Shaping a minibinder against the XisI protein

The surface that the binder covered on the XisI protein from Bacteroidota was built from strands, loops and a short helical stretch. It offered aromatic rings to lean against, exposed backbone for hydrogen bonding, and several amide and acidic side chains. All structures here were computed, and every outcome reflects a prediction rather than a measurement of affinity.

Target sequence: MKKVKKYGDAISTLLKGYQHDLSSQNIEEHIITDYKHGHFQLLRTGWADENTYRMGILLHFQIKPSGKIWILANWTEDDVAKALIDLGVKKEDIVLGFQPEFVRPYSGYAVA

Starting binder, 75 residues: MTEEEKRQELISKLLDAMEDVVEEVPEGEYLYGQHANLLTVLSRVLAEAAGLKKEPRVREMTAKQFLEYIRRVRQ

The binder's first helix lay against target F102 and Y106. Its second helix ran from target N74 and W75, past F98 and Q99, to V103 and Y106, while binder R59 reached target E77 from a loop. Each round edited the running best, initially this starting design, and was judged against it.

Round 1 made L38→D in the second helix, where the leucine had rested against target F98 and Q99. The edit was predicted to strengthen binding and was carried forward. D38 still touched F98, and its backbone now hydrogen-bonded to Q99. Binder Q34 and L42 also gained contact with target N74 and Q99, respectively. Shedding the leucine may have let the helix settle more favorably.

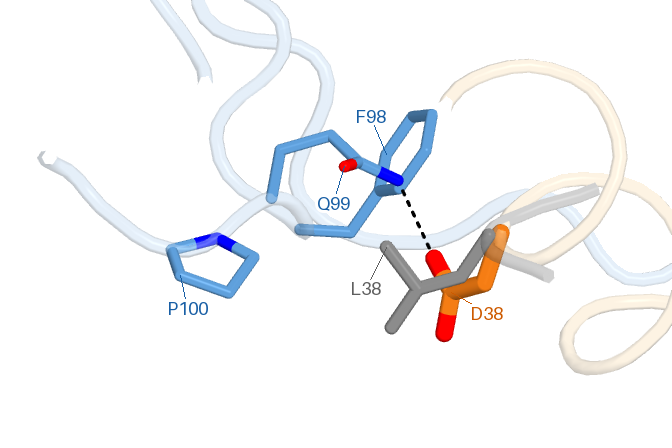
L38→D beside target F98, Q99 and P100, with the old side chain gray, the new one orange and target residues blue. In every panel, a dashed line is a polar contact in that particular model; the text counts only contacts that most of the models share.

Round 2 combined Q34→L + D38→W + L42→H, all in the second helix. Q34 had hydrogen-bonded to the backbone of target N74 and lain against W75 and F98, D38 had met F98 and Q99, and L42 had touched Q99 and V103. The variant was predicted to bind far worse. It had no reliable placement on the target, and no single edit could be blamed.

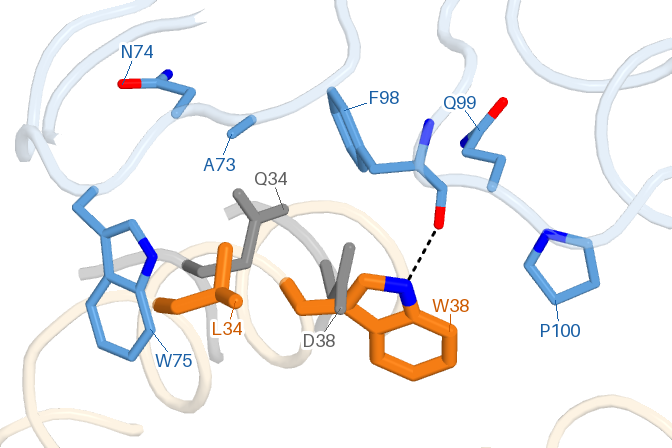
Q34→L and D38→W near target N74, W75, F98 and Q99.

Round 3 tried L67→R in the third helix, at a residue with no lasting target contact. Predicted binding was essentially unchanged, and the leucine was kept. The arginine also stayed clear of the target.

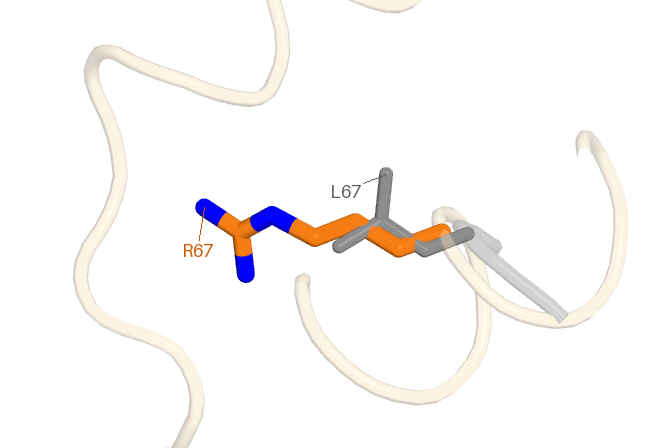
L67→R, with no target residue near enough to be drawn.

Round 4 introduced Q34→N + N37→D + R59→Y. Binder Q34 and N37 had both bonded to the backbone of target N74, N37 also to that of T76, and R59 had leaned on E77. These edits were predicted to weaken binding greatly, and no convincing complex emerged. Asparagine has less reach than glutamine and aspartate lacks an amide donor, so lost backbone bonds were one plausible cause.

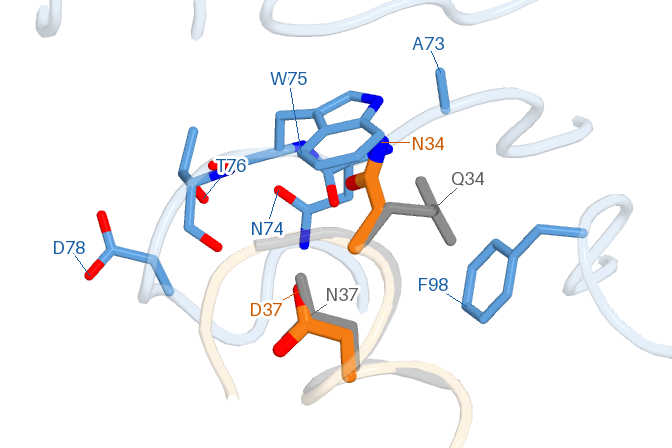
Q34→N and N37→D near target N74, W75, T76 and D78, with the variant laid onto the earlier design's pose.

In round 5 the edits were L14→Y + D38→Y + L42→K. L14, in the first helix, had touched target F102, while D38 and L42 had covered F98, Q99 and V103. The design was predicted to bind much worse, and its position on the target became uncertain. Added bulk may have crowded the interface, though the edits' effects could not be separated.

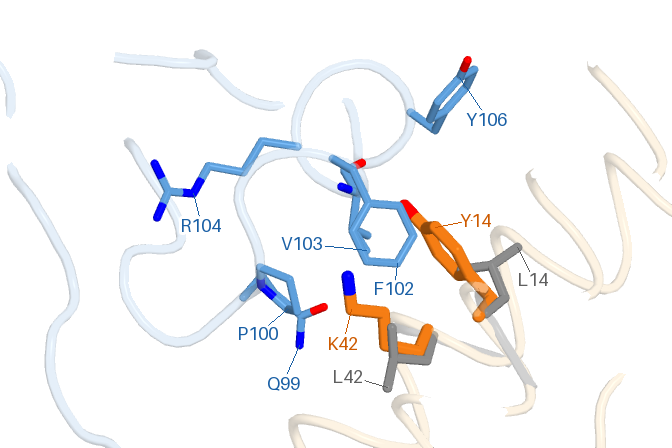
L14→Y and L42→K near target Q99, F102 and V103, with the variant laid onto the earlier design's pose.

Round 6 made T2→S near the binder's amino terminus, which had no steady contact with the target. Predicted binding stayed about level, and the edit was not retained. The serine was likewise outside the interface.

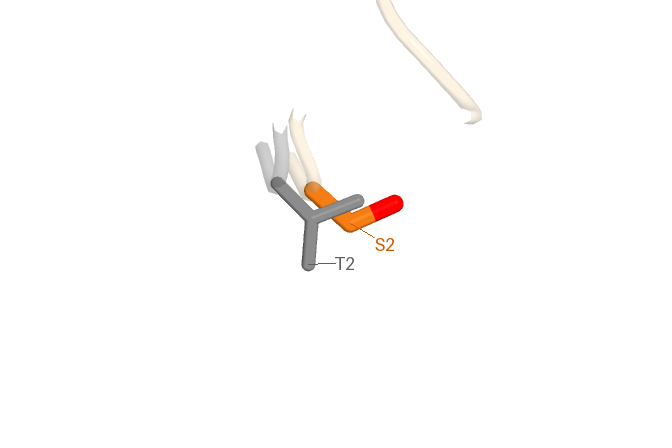
T2→S, with no target residue within drawing distance.

Round 7 tested Q34→V alone, replacing the glutamine that bonded to target N74 and nestled against W75 and F98. This was predicted to weaken binding sharply. No dependable binding arrangement remained. Short, branched valine probably could supply neither the side-chain hydrogen bond nor enough reach to cover the rings.

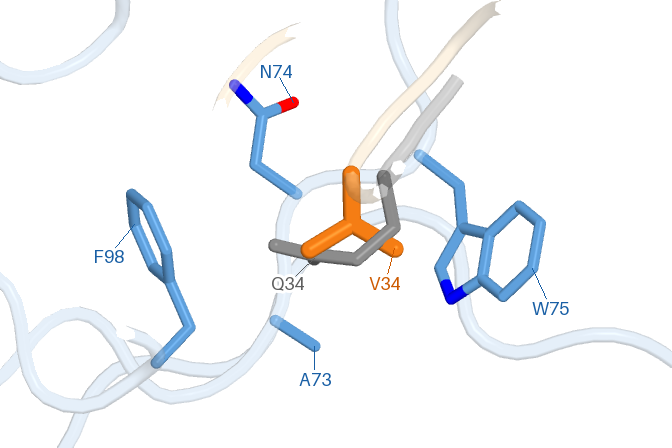
Q34→V beside target A73, N74, W75 and F98.

Round 8 changed the next residue, H35→Q, whose ring had rested on target W75. The edit made little difference to predicted binding, so histidine stayed. Glutamine only grazed W75, suggesting that this contact contributed little.

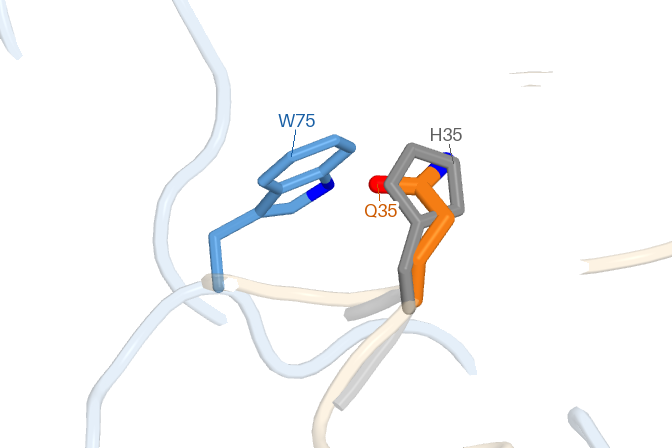
H35→Q beside target W75.

Round 9 made N37→R, replacing the asparagine bonded to the backbone of target N74 and T76. The variant was predicted to bind far worse and could not be placed with confidence. Arginine might seem suited to the nearby acidic target residues, but it probably could not reproduce the close fit of a compact amide against the backbone.

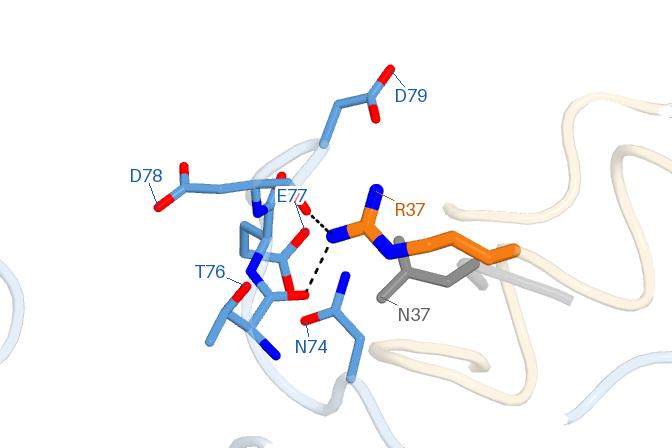
N37→R near target N74, T76, E77, D78 and D79.

Round 10 tried L42→Y, where the leucine had lain against target Q99 and V103. The substitution was predicted to weaken binding substantially. Tyrosine touched P100 and V103, but binder D38 lost its backbone bond to Q99 and binder V41 lost contact with target L96. The large ring may have pushed the helix out of its seat.

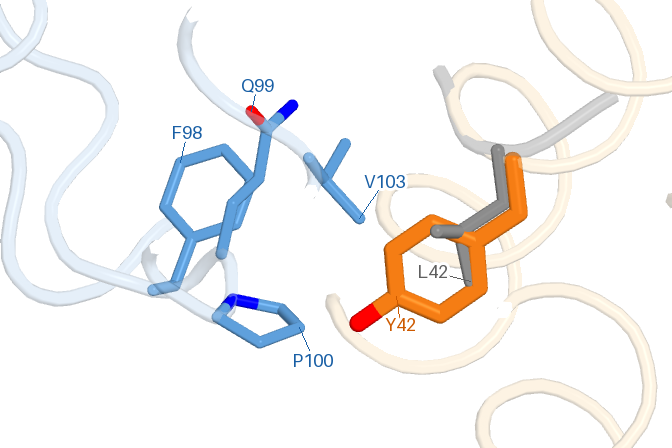
L42→Y among target F98, Q99, P100 and V103.

Round 11 made V41→D, at a second-helix valine that had touched target L96 and Q99. The design was predicted to bind worse. Aspartate merely brushed L96, F98 and Q99, and the target's Q99 lost both its bond to the D38 backbone and its contact with binder L42. A charge was probably a poor substitute for valine in this partly nonpolar spot.

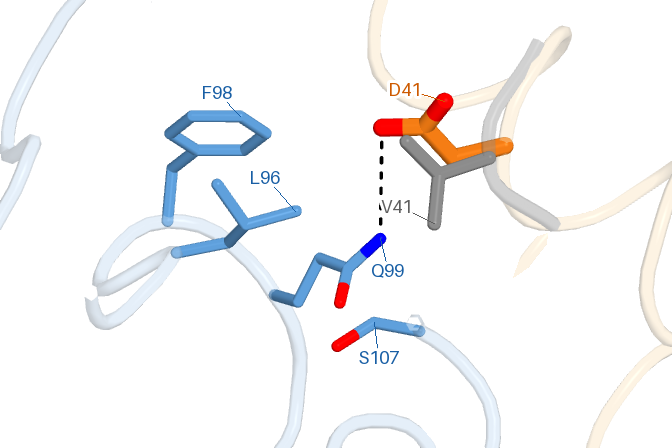
V41→D near target L96, F98, Q99 and S107.

Round 12 examined N37→T, again at the residue bonded to target N74 and T76. A large drop in binding was predicted. Threonine touched F98 but made neither backbone bond. The D38 bond to Q99 also disappeared, as did the contacts of binder L10 with Y106 and V41 with L96. Being small and polar was apparently not enough, and the amide's geometry seemed to help position the whole binder.

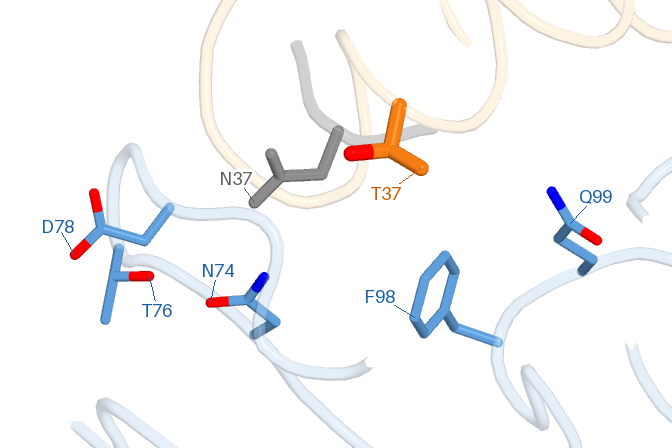
N37→T near target N74, T76, F98 and Q99.

Round 13 combined Y32→Q + D38→K + S43→A. Y32, in the loop before the second helix, had only skimmed target W75. D38 had touched F98 and bonded to Q99, and S43, in that helix, had no stable target contact. The variant was predicted to bind far better and became the running best with all three edits.

K38 preserved the F98 contact and the Q99 bond, which, being made by the backbone, did not require aspartate. Q32 lightly touched target E77, and A43 stayed off the target. The backbone of binder G33 gained a hydrogen bond to E77 and binder A17 regained contact with F102, although L42 left Q99. Lysine may suit a site with acidic residues, and alanine favors helices, but no edit could be credited individually.

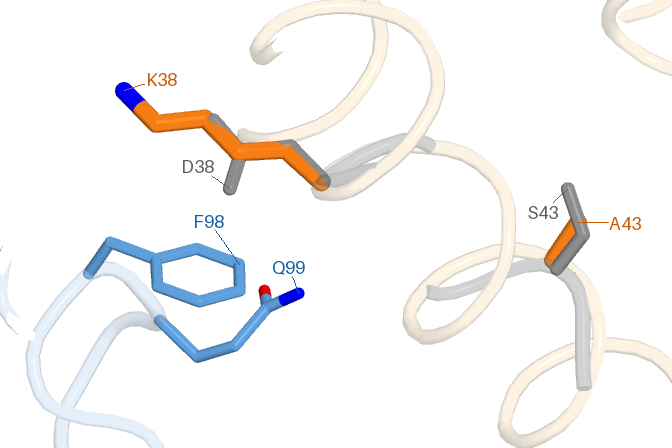
D38→K and S43→A, with target F98 and Q99.

Round 14 applied K13→E + Q34→E + N37→G to this design. K13, in the first helix, had touched target F102. Q34 and N37 had held their backbone bonds and touched F98, and the N37 backbone now also bonded to Q99. The combination was predicted to weaken binding greatly. E13 still met F102, and E34 kept its N74 bonds and added one to W75, but lost contact with A73 and F98. G37 scarcely touched Q99. Removal of the asparagine was a likely contributor, given rounds 9 and 12, though the added negative charges may also have mattered.

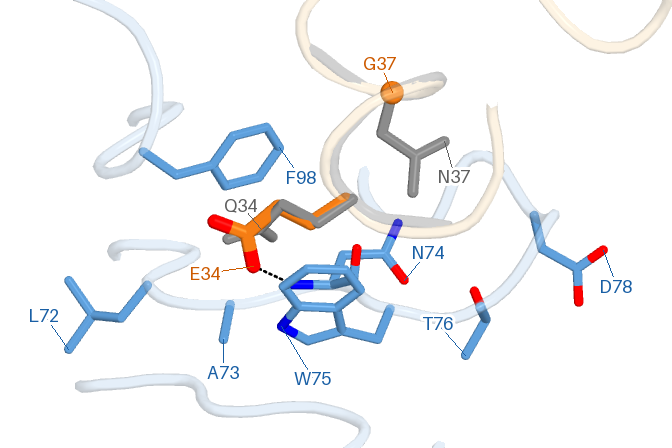
Q34→E and N37→G near target A73, N74, W75, T76 and F98.

Round 15 tested L42→H alone, where the leucine now touched only target V103. The variant was predicted to bind about as well, and leucine was kept. Histidine held the V103 contact and added a hydrogen bond to Q99, with no net benefit. Its smaller ring may have fitted where tyrosine's had not, although the two were tested in different backgrounds.

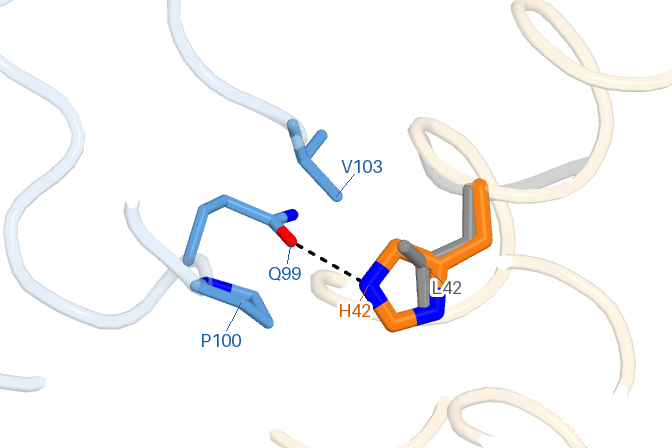
L42→H beside target Q99, P100 and V103.

Round 16 brought together L14→V + Q32→N + Q34→F. L14 had touched target F102, Q32 had grazed E77, and Q34 had bonded to N74 amid A73, W75 and F98. The design was predicted to bind worse. V14 and N32 kept their predecessors' contacts, and F34 lay against the same neighbors as glutamine but without the N74 hydrogen bonds. Binder V41 gained contact with V103 and S107, while K38 left F98 and R59 left E77. Covering the rings may have partly made up for the missing bonds, though the other edits complicated that reading.

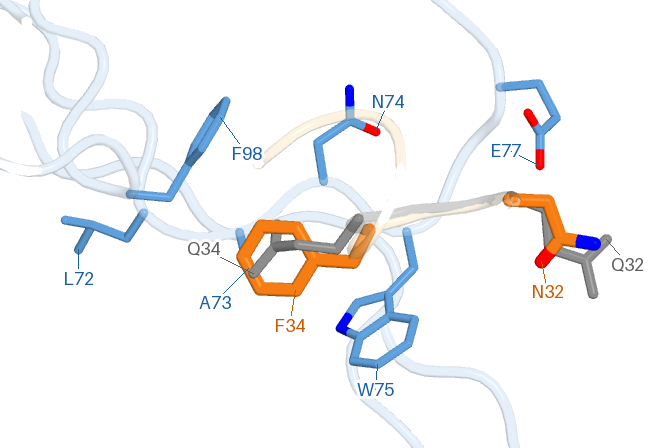
Q34→F and Q32→N near target A73, N74, W75, E77 and F98.

Round 17 made A17→P in the first helix, where alanine had touched target F102. The edit was predicted to weaken binding. Proline still touched F102, but binder R44 lost a hydrogen bond to the backbone of target S107. Proline lacks the backbone NH that a helix uses, so a distortion may have spread to the neighboring helix.

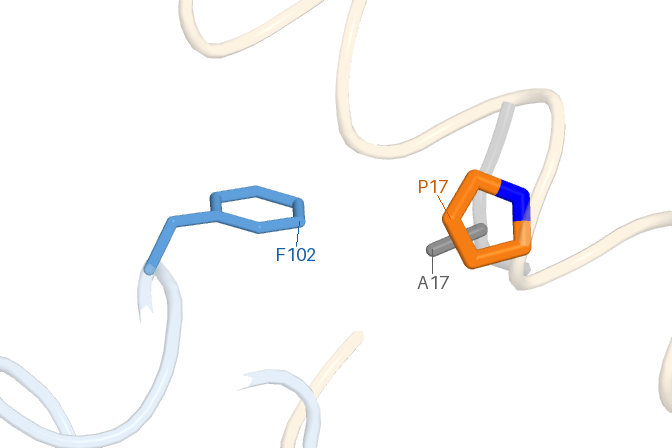
A17→P beside target F102.

The round 13 design was the best overall. It differed from the start by Y32→Q + L38→K + S43→A, had a confidently modelled interface, and was predicted to bind far better than the starting design.

Final binder: MTEEEKRQELISKLLDAMEDVVEEVPEGEYLQGQHANKLTVLARVLAEAAGLKKEPRVREMTAKQFLEYIRRVRQ

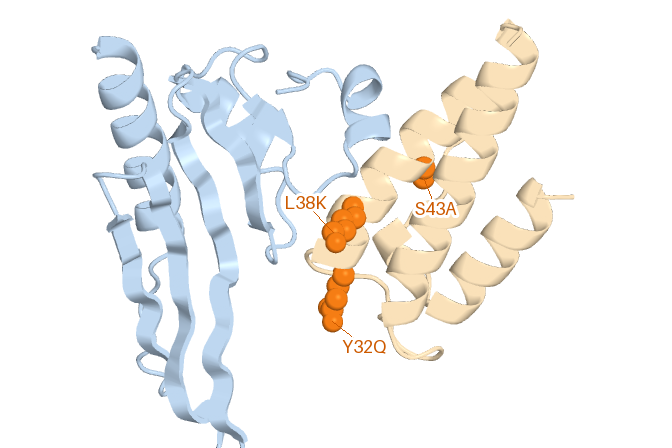
The whole final complex, with the target pale blue, the binder pale orange and the side chains that differ from the start as orange spheres.

The predictions for this target favored, above all, amide side chains that met its exposed backbone: binder Q34 at target N74, lying also against W75 and F98, and binder N37 at N74 and T76. Every variant that replaced either was predicted to bind worse. At binder position 38, aspartate was preferred to leucine and lysine appeared in the best design, both with a backbone bond to target Q99. Position 41 favored nonpolar valine, and position 42 a medium-sized leucine or histidine against target V103. Binder L10, K13, L14, A17 and V45 covered target F102 and Y106, while G33 and a salt bridge from R59 engaged E77, though few of these were tested alone. The predictions argued against aspartate at 41, tyrosine at 42 and proline at 17, and gave no reward for the lone edits at positions 2 and 67, away from the interface.